# Mutating a minibinder against ribosomal RNA large subunit methyltransferase H

The target was ribosomal RNA large subunit methyltransferase H from Pseudomonadota.

Target sequence: MRLDLIAVGTKPPKWVREGYNEYAERLGRGWRLSLTEVAAARSNNAAQVAEREADGLLRAVKDGVPCIAFDERGEALSTRQWAEHFDIWSHHGGRAALLIGGAGGLAPAVLQRADRRWSLSPLTLPHMLVRVLVAEQVYRAWTLLSGHPYHRG

Starting binder: MITREEFTERFRAFLDEMYEGDPREAREIAFEVVEPVLPALYDAARRNGPLASPEALDEALDPLMAN

Modelled complex:
């Protein structure tokens, strides 16, 4: 199973990047989580920021790959539900894309490309932190599927 | 140097300030999402980050919102 995490923001603090790597590197048994960083756009207009970021996000998604957009208004799923979706996709092409927007959120074009919209929280999370939270949720779902014990630290 | 417990407390305070005015129930859900990654973030911050003082940590948290 290959998961392509595509996130806006190219220069997270080193300690945040290492926090992400902690979870991504724990995946085994043929599972991989890869991170592609997309440059953040600069504008006083949040919709324009999201639109400029959309092209970079969409170009990183491989053709025919199931695509999940993270959006606070999306479906809130349990860890078991995450694992169920990953298990299904592991048997249908073995690849999925996970999209995280920047400060302006995700543009409509990105949301329209997405096959699913998932929510981590009803409230906006710190944007550079979201990649770490997604990586932890992927690791958590993988421990359920593999029977591997969850390692906290 | 900041302890693991103090790191968690200050991260919670950062989120509480960020969510000032939001319903308490929603704020608790947001913290429950963040809480599981705090051990890994603490270990990374201890090696390469802002644990010299509470002020250094607080300054390092602000950019996480701004991108």
């Amino acid at each position: 199973m290959r998961l392509d995490l595509i996130a806006v923001g190219t220069k997270p603090p080193k300690w945040v990047r290492e926090g992400y790597n902690e979870y991504a590197e724990r995946l085994g048994r043929g599972w991989r989580l890869s991170l592609t960083e997309v440059a953040a756009a600069r504008s006083n207009n949040a919709a324009q920021v999201a639109e400029r970021e959309a092209d970079g996000l969409l170009r990183a998604v491989k053709d025919g790959v199931p695509c999940i957009a993270f959006d606070e208004r999306g479906e809130a799923l349990s860890t078991r539900q995450w694992a169920e979706h990953f298990d299904i996709w592991s048997h249908h092409g073995g690849r999925a894309a996970l999209l995280i927007g920047g400060a302006g959120g995700l543009a409509p074009a990105v949301l329209q490309r997405a096959d699913r919209r998932w929510s981590l929280s009803p409230l906006t999370l710190p944007h550079m932190l979201v990649r770490v939270l997604v990586a932890e949720q992927v690791y958590r779902a993988w421990t359920l599927l593999s029977g591997h014990p969850y390692h906290r630290g | 140097m900041i302890t693991r417990e103090e790191f968690t407390e200050r991260f919670r305070a950062f989120l509480d300030e960020m969510y000032e005015g939001d319903p308490r129930e929603a704020r608790e859900i947001a913290f429950e999402v963040v809480e599981p990654v705090l051990p890994a973030l603490y270990d990374a911050a201890r090696r390469n980050g802002p644990l010299a003082s509470p002020e250094a940590l607080d300054e390092a948290l602000d950019p996480l919102m701004a991108n």

All structures and binding outcomes here were computed, not measured.

## Ala45Glu

Tried Ala45Glu in binder helix 2; predicted binding dropped sharply. Ala45 had rested against target Trp15, and the mutant could not be placed reliably on the target. A longer, charged side chain probably fitted poorly beside that aromatic ring. The starting design remained the baseline.

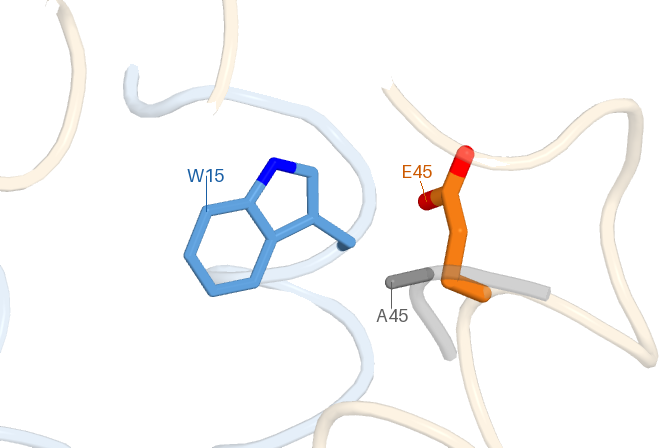
Ala45Glu beside target Trp15, with the old side chain gray, the new one orange and the target blue. Only one of the repeated predictions is pictured each time, with dashes for its possible hydrogen bonds; the text goes by what most predictions agree on, which may be fewer bonds.

## Ala26Asp

Introducing Ala26Asp in helix 2 gave no real shift in predicted binding. Aspartate kept alanine's contact with target Leu123 and reached target Pro122, while binder Asn67 left target His127. The baseline stayed.

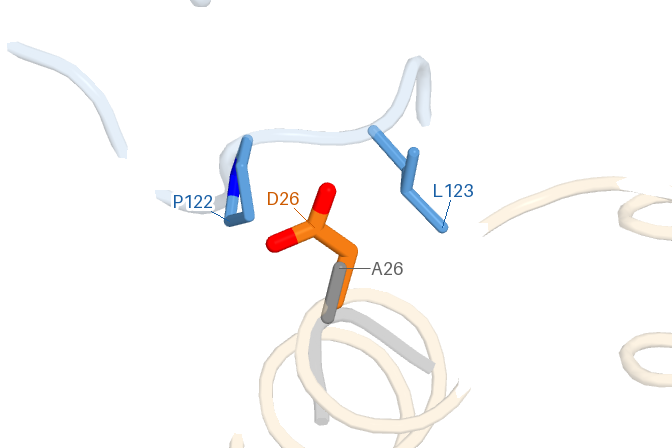
Ala26Asp with target Pro122 and Leu123.

## Ile29Gln

In a word, the prediction for Ile29Gln was neutral. Both side chains reached from helix 2 to target Pro122, suggesting that this contact did not require a hydrophobic residue. Binder Asn67 again lost target His127, and the mutation was dropped.

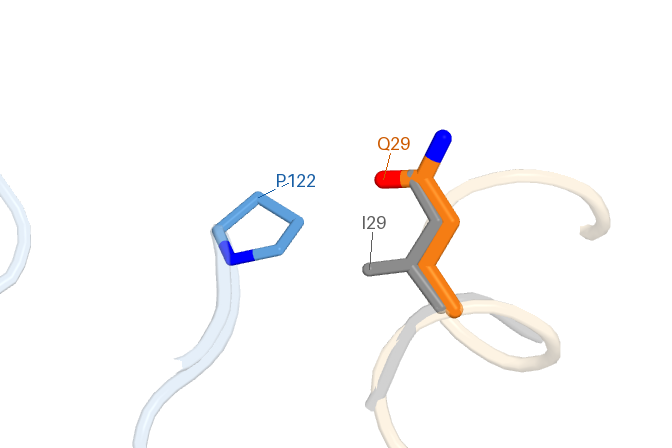
Ile29Gln next to target Pro122.

## Pro36Tyr

Between the baseline and Pro36Tyr, neither was the better predicted binder. Pro36, in helix 2, had touched target Glu136 and hydrogen-bonded through its backbone to target Tyr23. Tyrosine lay against target Arg140 and Arg152 instead. Binder Val33 and Val34 lost hydrophobic contacts, while binder Leu64 gained target Leu129. Gains and losses may have cancelled, and the baseline stood.

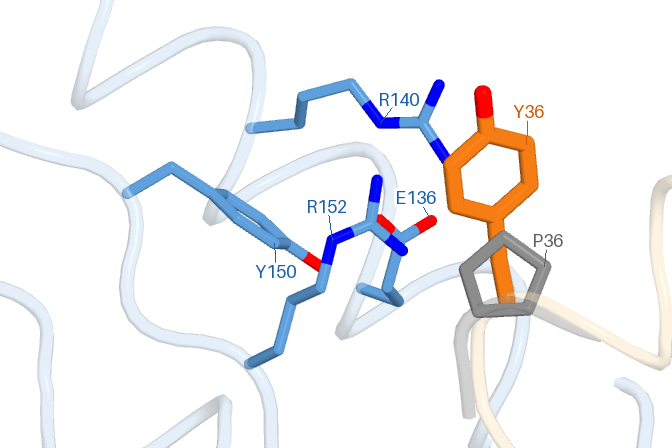
Pro36Tyr among target Glu136, Arg140, Tyr150 and Arg152.

## Met18Arg and Tyr19Asn

Tried Met18Arg with Tyr19Asn in helix 1; modelled binding held steady. Arginine gave up methionine's packing against target Leu125 and Pro126 and found no lasting partner. Asparagine still touched target Leu123 but lacked tyrosine's hydrogen bond to the backbone of target Thr124. The contacts did not explain why these losses cost so little. Neither mutation was kept.

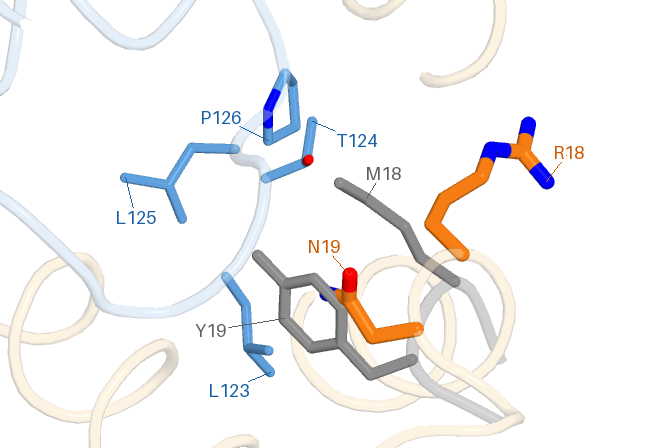
Met18Arg and Tyr19Asn along target Leu123 to Pro126.

## Phe11Met

Introducing Phe11Met in helix 1 left predicted binding about level. Phenylalanine had met target Trp15 and Leu129, whereas methionine only grazed the leucine. Binder Leu64 replaced binder Val34 against that leucine, perhaps keeping it covered. The baseline retained Phe11.

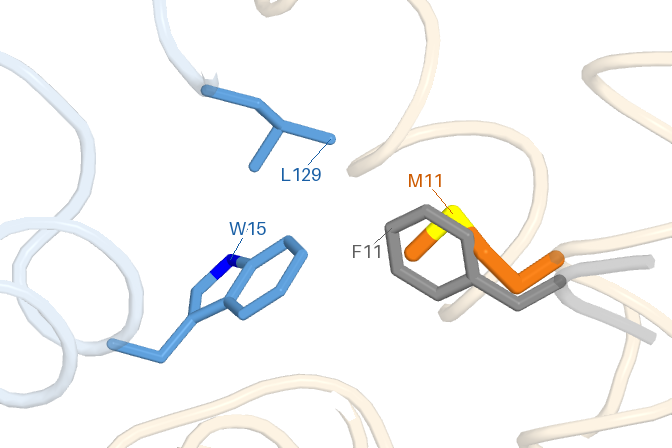
Phe11Met with target Trp15 and Leu129.

## Met18Phe

The computed verdict on Met18Phe was neutral. The ring covered target Leu125 and Pro126 as methionine had, consistent with one hydrophobic group standing in for another. Elsewhere, the binder gained a contact with target Val16 and lost some with target Leu123 and Glu136. The baseline was unchanged.

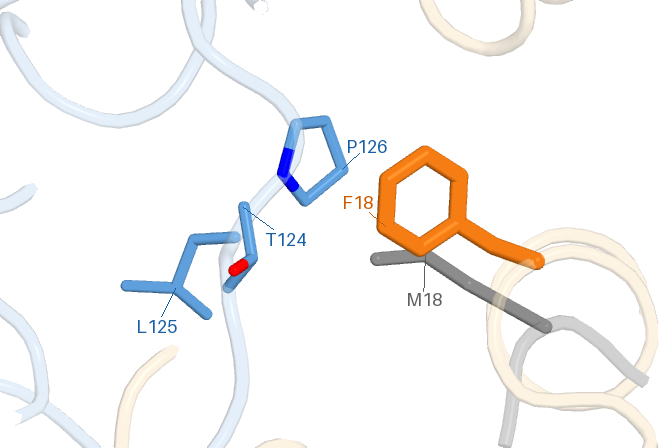
Met18Phe beside target Thr124, Leu125 and Pro126.

## Ala40Val

Of the baseline and the Ala40Val mutant, the better predicted binder was the mutant. Alanine, in helix 2, had touched target Glu22 and Tyr23. Valine kept both and added target Gly19 and Gly153, while binder Met18 picked up target Thr124. Glycine's lack of a side chain can leave a hollow on a helix surface, and valine's extra methyl groups plausibly filled one. This mutant became the baseline.

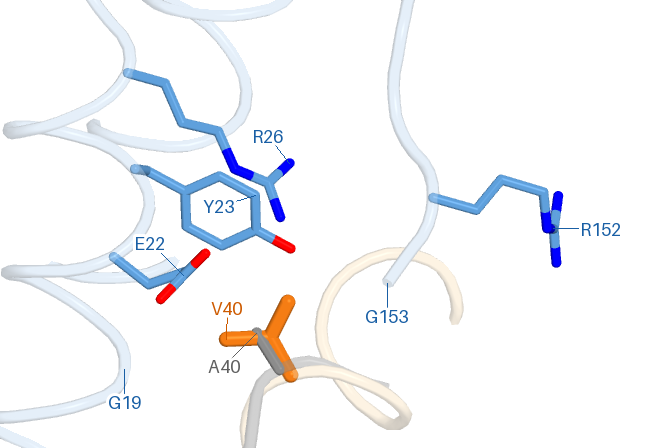
Ala40Val among target Gly19, Glu22, Tyr23 and Gly153.

## Val37Leu and Pro39Ala

Tried Val37Leu with Pro39Ala in helix 2; predicted binding fell. Leucine met the same target residues as valine: Tyr23, Val132, Leu133 and Glu136. Position 39 only skimmed the target in either form. Binder Met18, Val33 and Val34 lost contacts, although binder Arg47 gained a salt bridge to target Glu22 and binder Leu64 reached target Trp15. Leucine's bulk may have nudged the helix, or removing proline may have reshaped it. Both mutations were discarded.

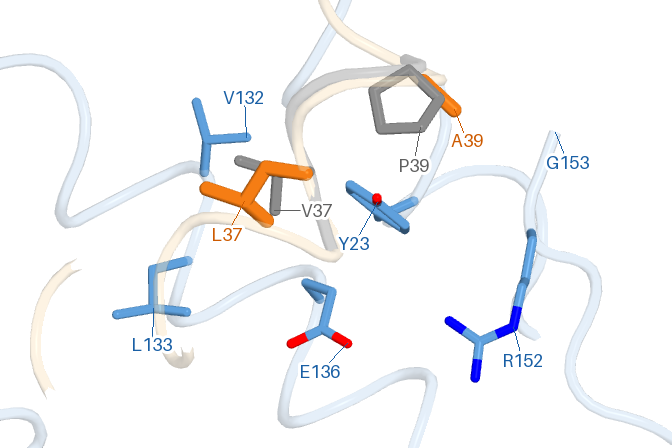
Val37Leu and Pro39Ala with target Tyr23, Val132, Leu133, Glu136 and Arg152.

## Arg47Gln and Ala66Gly

Introducing Arg47Gln and Ala66Gly produced little change in expected binding. Helix 2 lost Arg47's salt bridge to target Glu18, the tail lost Ala66's backbone hydrogen bond to target His127, and binder Phe11 left target Trp15. The polar links may have been worth little because water competes for such groups. The baseline stayed.

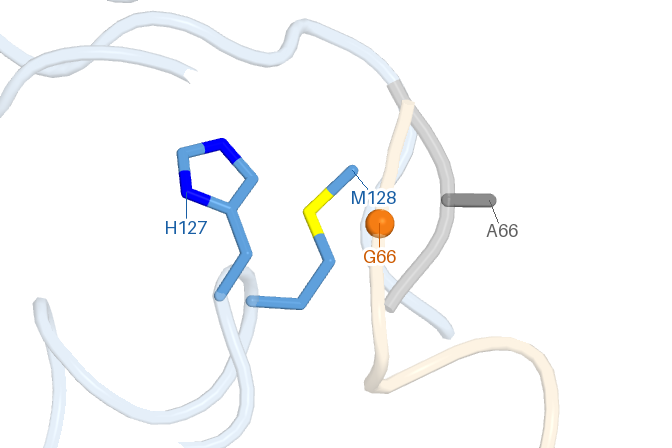
Ala66Gly near target His127 and Met128.

## Ile29Gln on the Val40 baseline

Summed up in a word, Ile29Gln was again neutral in the model. Glutamine preserved the contact with target Pro122, and no other contacts changed. It was not adopted.

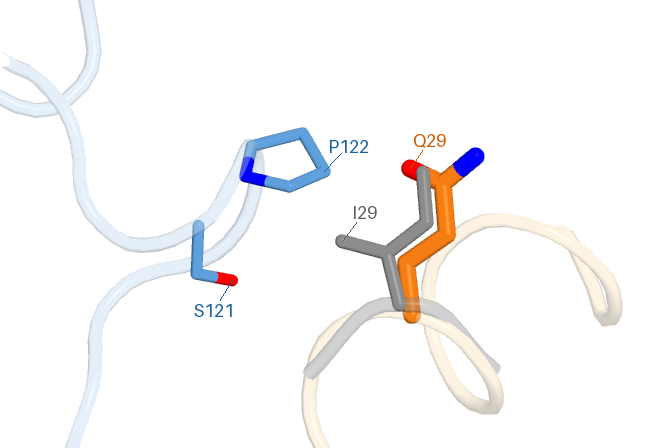
Ile29Gln with target Ser121 and Pro122.

## Met18Tyr and Pro50Leu

Between the baseline and the mutant carrying Met18Tyr and Pro50Leu, the prediction favored the mutant. Tyr18 kept target Pro126 but lost methionine's contacts with target Thr124 and Leu125. Leu50, in the loop after helix 2, lay against target Trp15 as proline had. Binder Asn48 and Leu64 also gathered at that tryptophan as binder Phe11 withdrew. Binder Leu15 lost target Pro126, and binder Leu64 lost target Pro13.

A better fit around the tryptophan could have explained the gain, but this mutant alone could not separate the two mutations. Both entered the baseline.

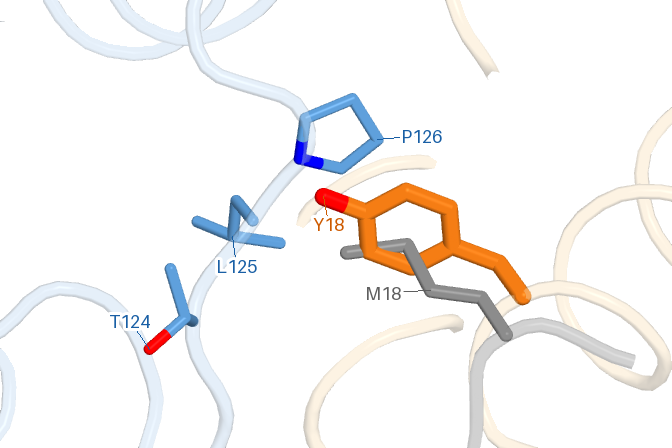
Met18Tyr beside target Thr124, Leu125 and Pro126.

## Ala26Asp on the Tyr18, Val40, Leu50 baseline

Tried Ala26Asp again; binding held steady, per the model. Aspartate once more touched target Pro122 as well as Leu123, and binder Leu15 regained target Pro126. The added contacts brought no evident benefit, and Ala26 stayed.

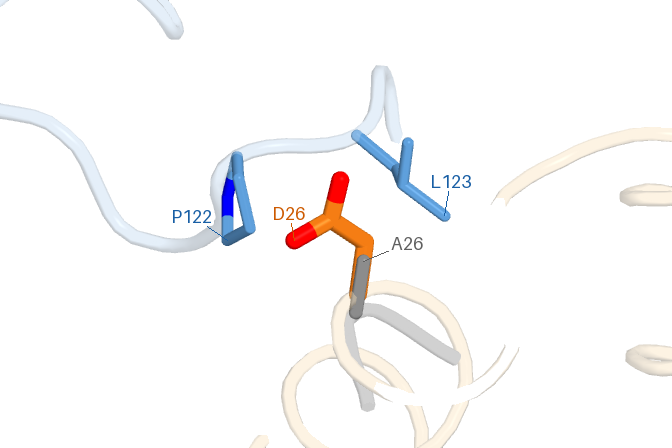
Ala26Asp against target Pro122 and Leu123.

## Tyr18Met

Introducing the reversion Tyr18Met gave no appreciable shift in predicted binding. Either residue touched target Pro126, which binder Leu15 also recovered. Because this mutant retained Leu50 without the tyrosine, Pro50Leu probably accounted for the earlier gain, perhaps through a closer fit to target Trp15 or a less constrained loop. The baseline kept Tyr18.

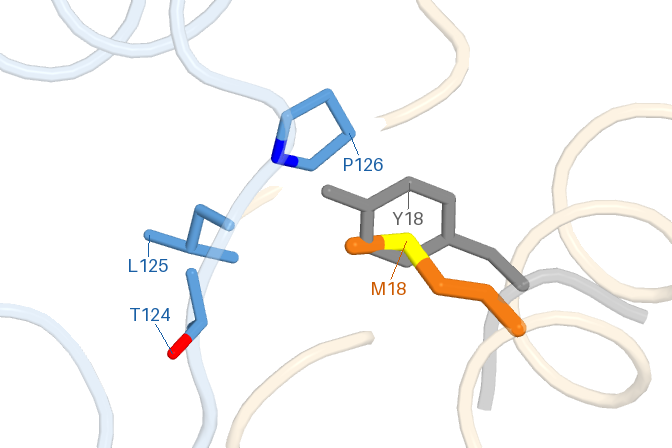
Tyr18Met with target Thr124, Leu125 and Pro126.

## Ala26Asp and Asn67Gln

The word for Ala26Asp with Asn67Gln, as modelled, was neutral. Asp26 again added target Pro122, and binder Leu15 returned to target Pro126. At the binder's C-terminus, glutamine lost asparagine's hydrogen bond to target His127 and only brushed target Ala103, another sign that the tail mattered little. Neither mutation was carried forward.

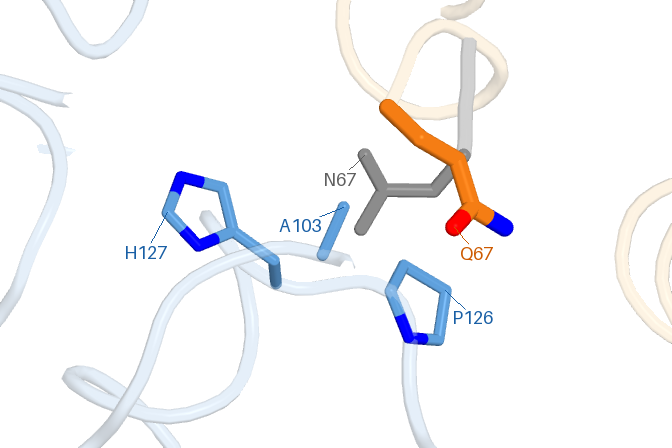
Asn67Gln near target Ala103, Pro126 and His127.

## Leu41Pro and Ala45Gly

Of the baseline and the mutant with Leu41Pro and Ala45Gly, the baseline was by far the better predicted binder. Leu41 had pressed against target Trp15 and Ala45 had lightly touched it, but the mutant yielded no dependable binding arrangement. Proline removes a helical hydrogen bond and glycine loosens the backbone, so together they may have disrupted helix 2 while stripping cover from the tryptophan. Both were rejected.

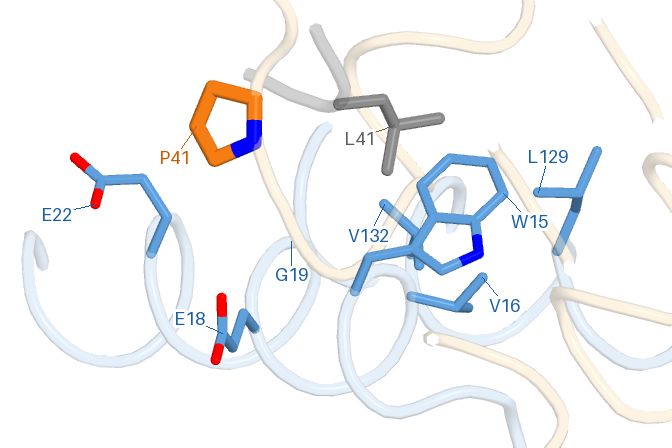
Leu41Pro, laid onto the baseline's pose, near target Trp15, Val16, Gly19 and Leu129.

## Val40Phe and Ala44Val

Tried Val40Phe with Ala44Val in helix 2; predicted binding fell steeply. Phenylalanine kept target Tyr23 but traded target Gly19 and Glu22 for target Arg26. Val44 kept alanine's contact with target Trp15 and added target Glu18. Binder Pro36 lost both its hydrogen bond to target Tyr23 and its contact with target Glu136, and binder Asn48 left the tryptophan. New contacts from binder Leu15 and Arg47 did not compensate. The larger side chains probably kept the helix from seating closely, though neither could be blamed alone. The baseline stood.

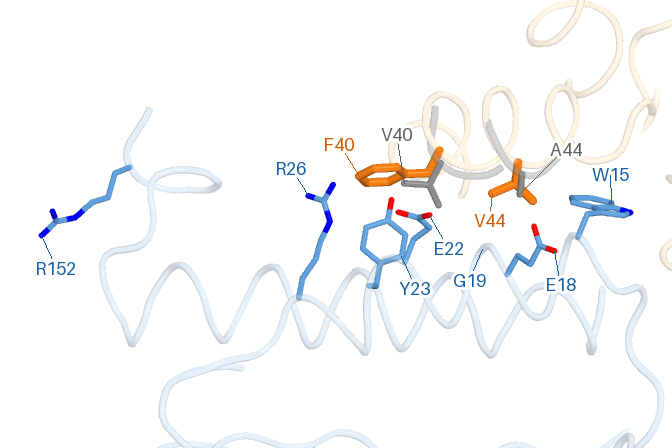
Val40Phe and Ala44Val along target Trp15, Glu18, Gly19, Glu22, Tyr23 and Arg26.

## The resulting design and what the target favored

The best design carried Met18Tyr, Ala40Val and Pro50Leu, and was predicted to bind far better than the start.

Final binder: MITREEFTERFRAFLDEYYEGDPREAREIAFEVVEPVLPVLYDAARRNGLLASPEALDEALDPLMAN

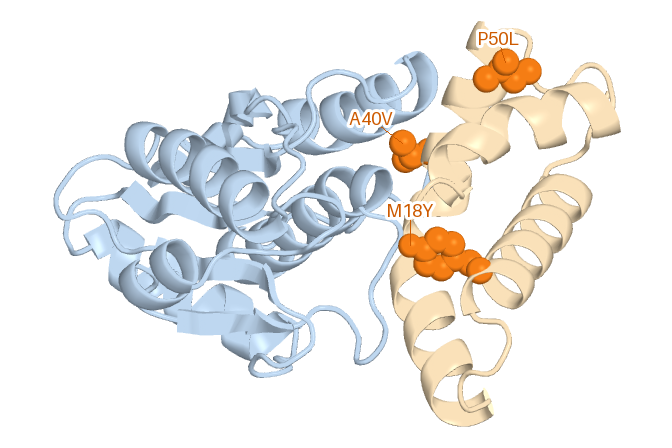
The final complex, with the target pale blue, the binder pale orange and the mutated side chains as orange spheres.

The predictions favored a hydrophobic enclosure for target Trp15, built from binder Leu41, Ala44 and Leu50 together with Ala60, Leu61 and Leu64 of helix 3. They also favored compact nonpolar side chains along helix 2. Valine outperformed alanine at position 40, facing target Gly19, Glu22 and Tyr23, while binder Val33, Val34 and Val37 covered the patch around target Leu133.

Binder positions 18, 19, 26 and 29, facing the target loop from Pro122 to Pro126, accepted varied chemistry, and the polar links from positions 47, 66 and 67 appeared dispensable. The predictions argued against glutamate at position 45, against proline and glycine together at 41 and 45, against enlarging Val40 and Ala44 together and, less strongly, against pairing Val37Leu with Pro39Ala.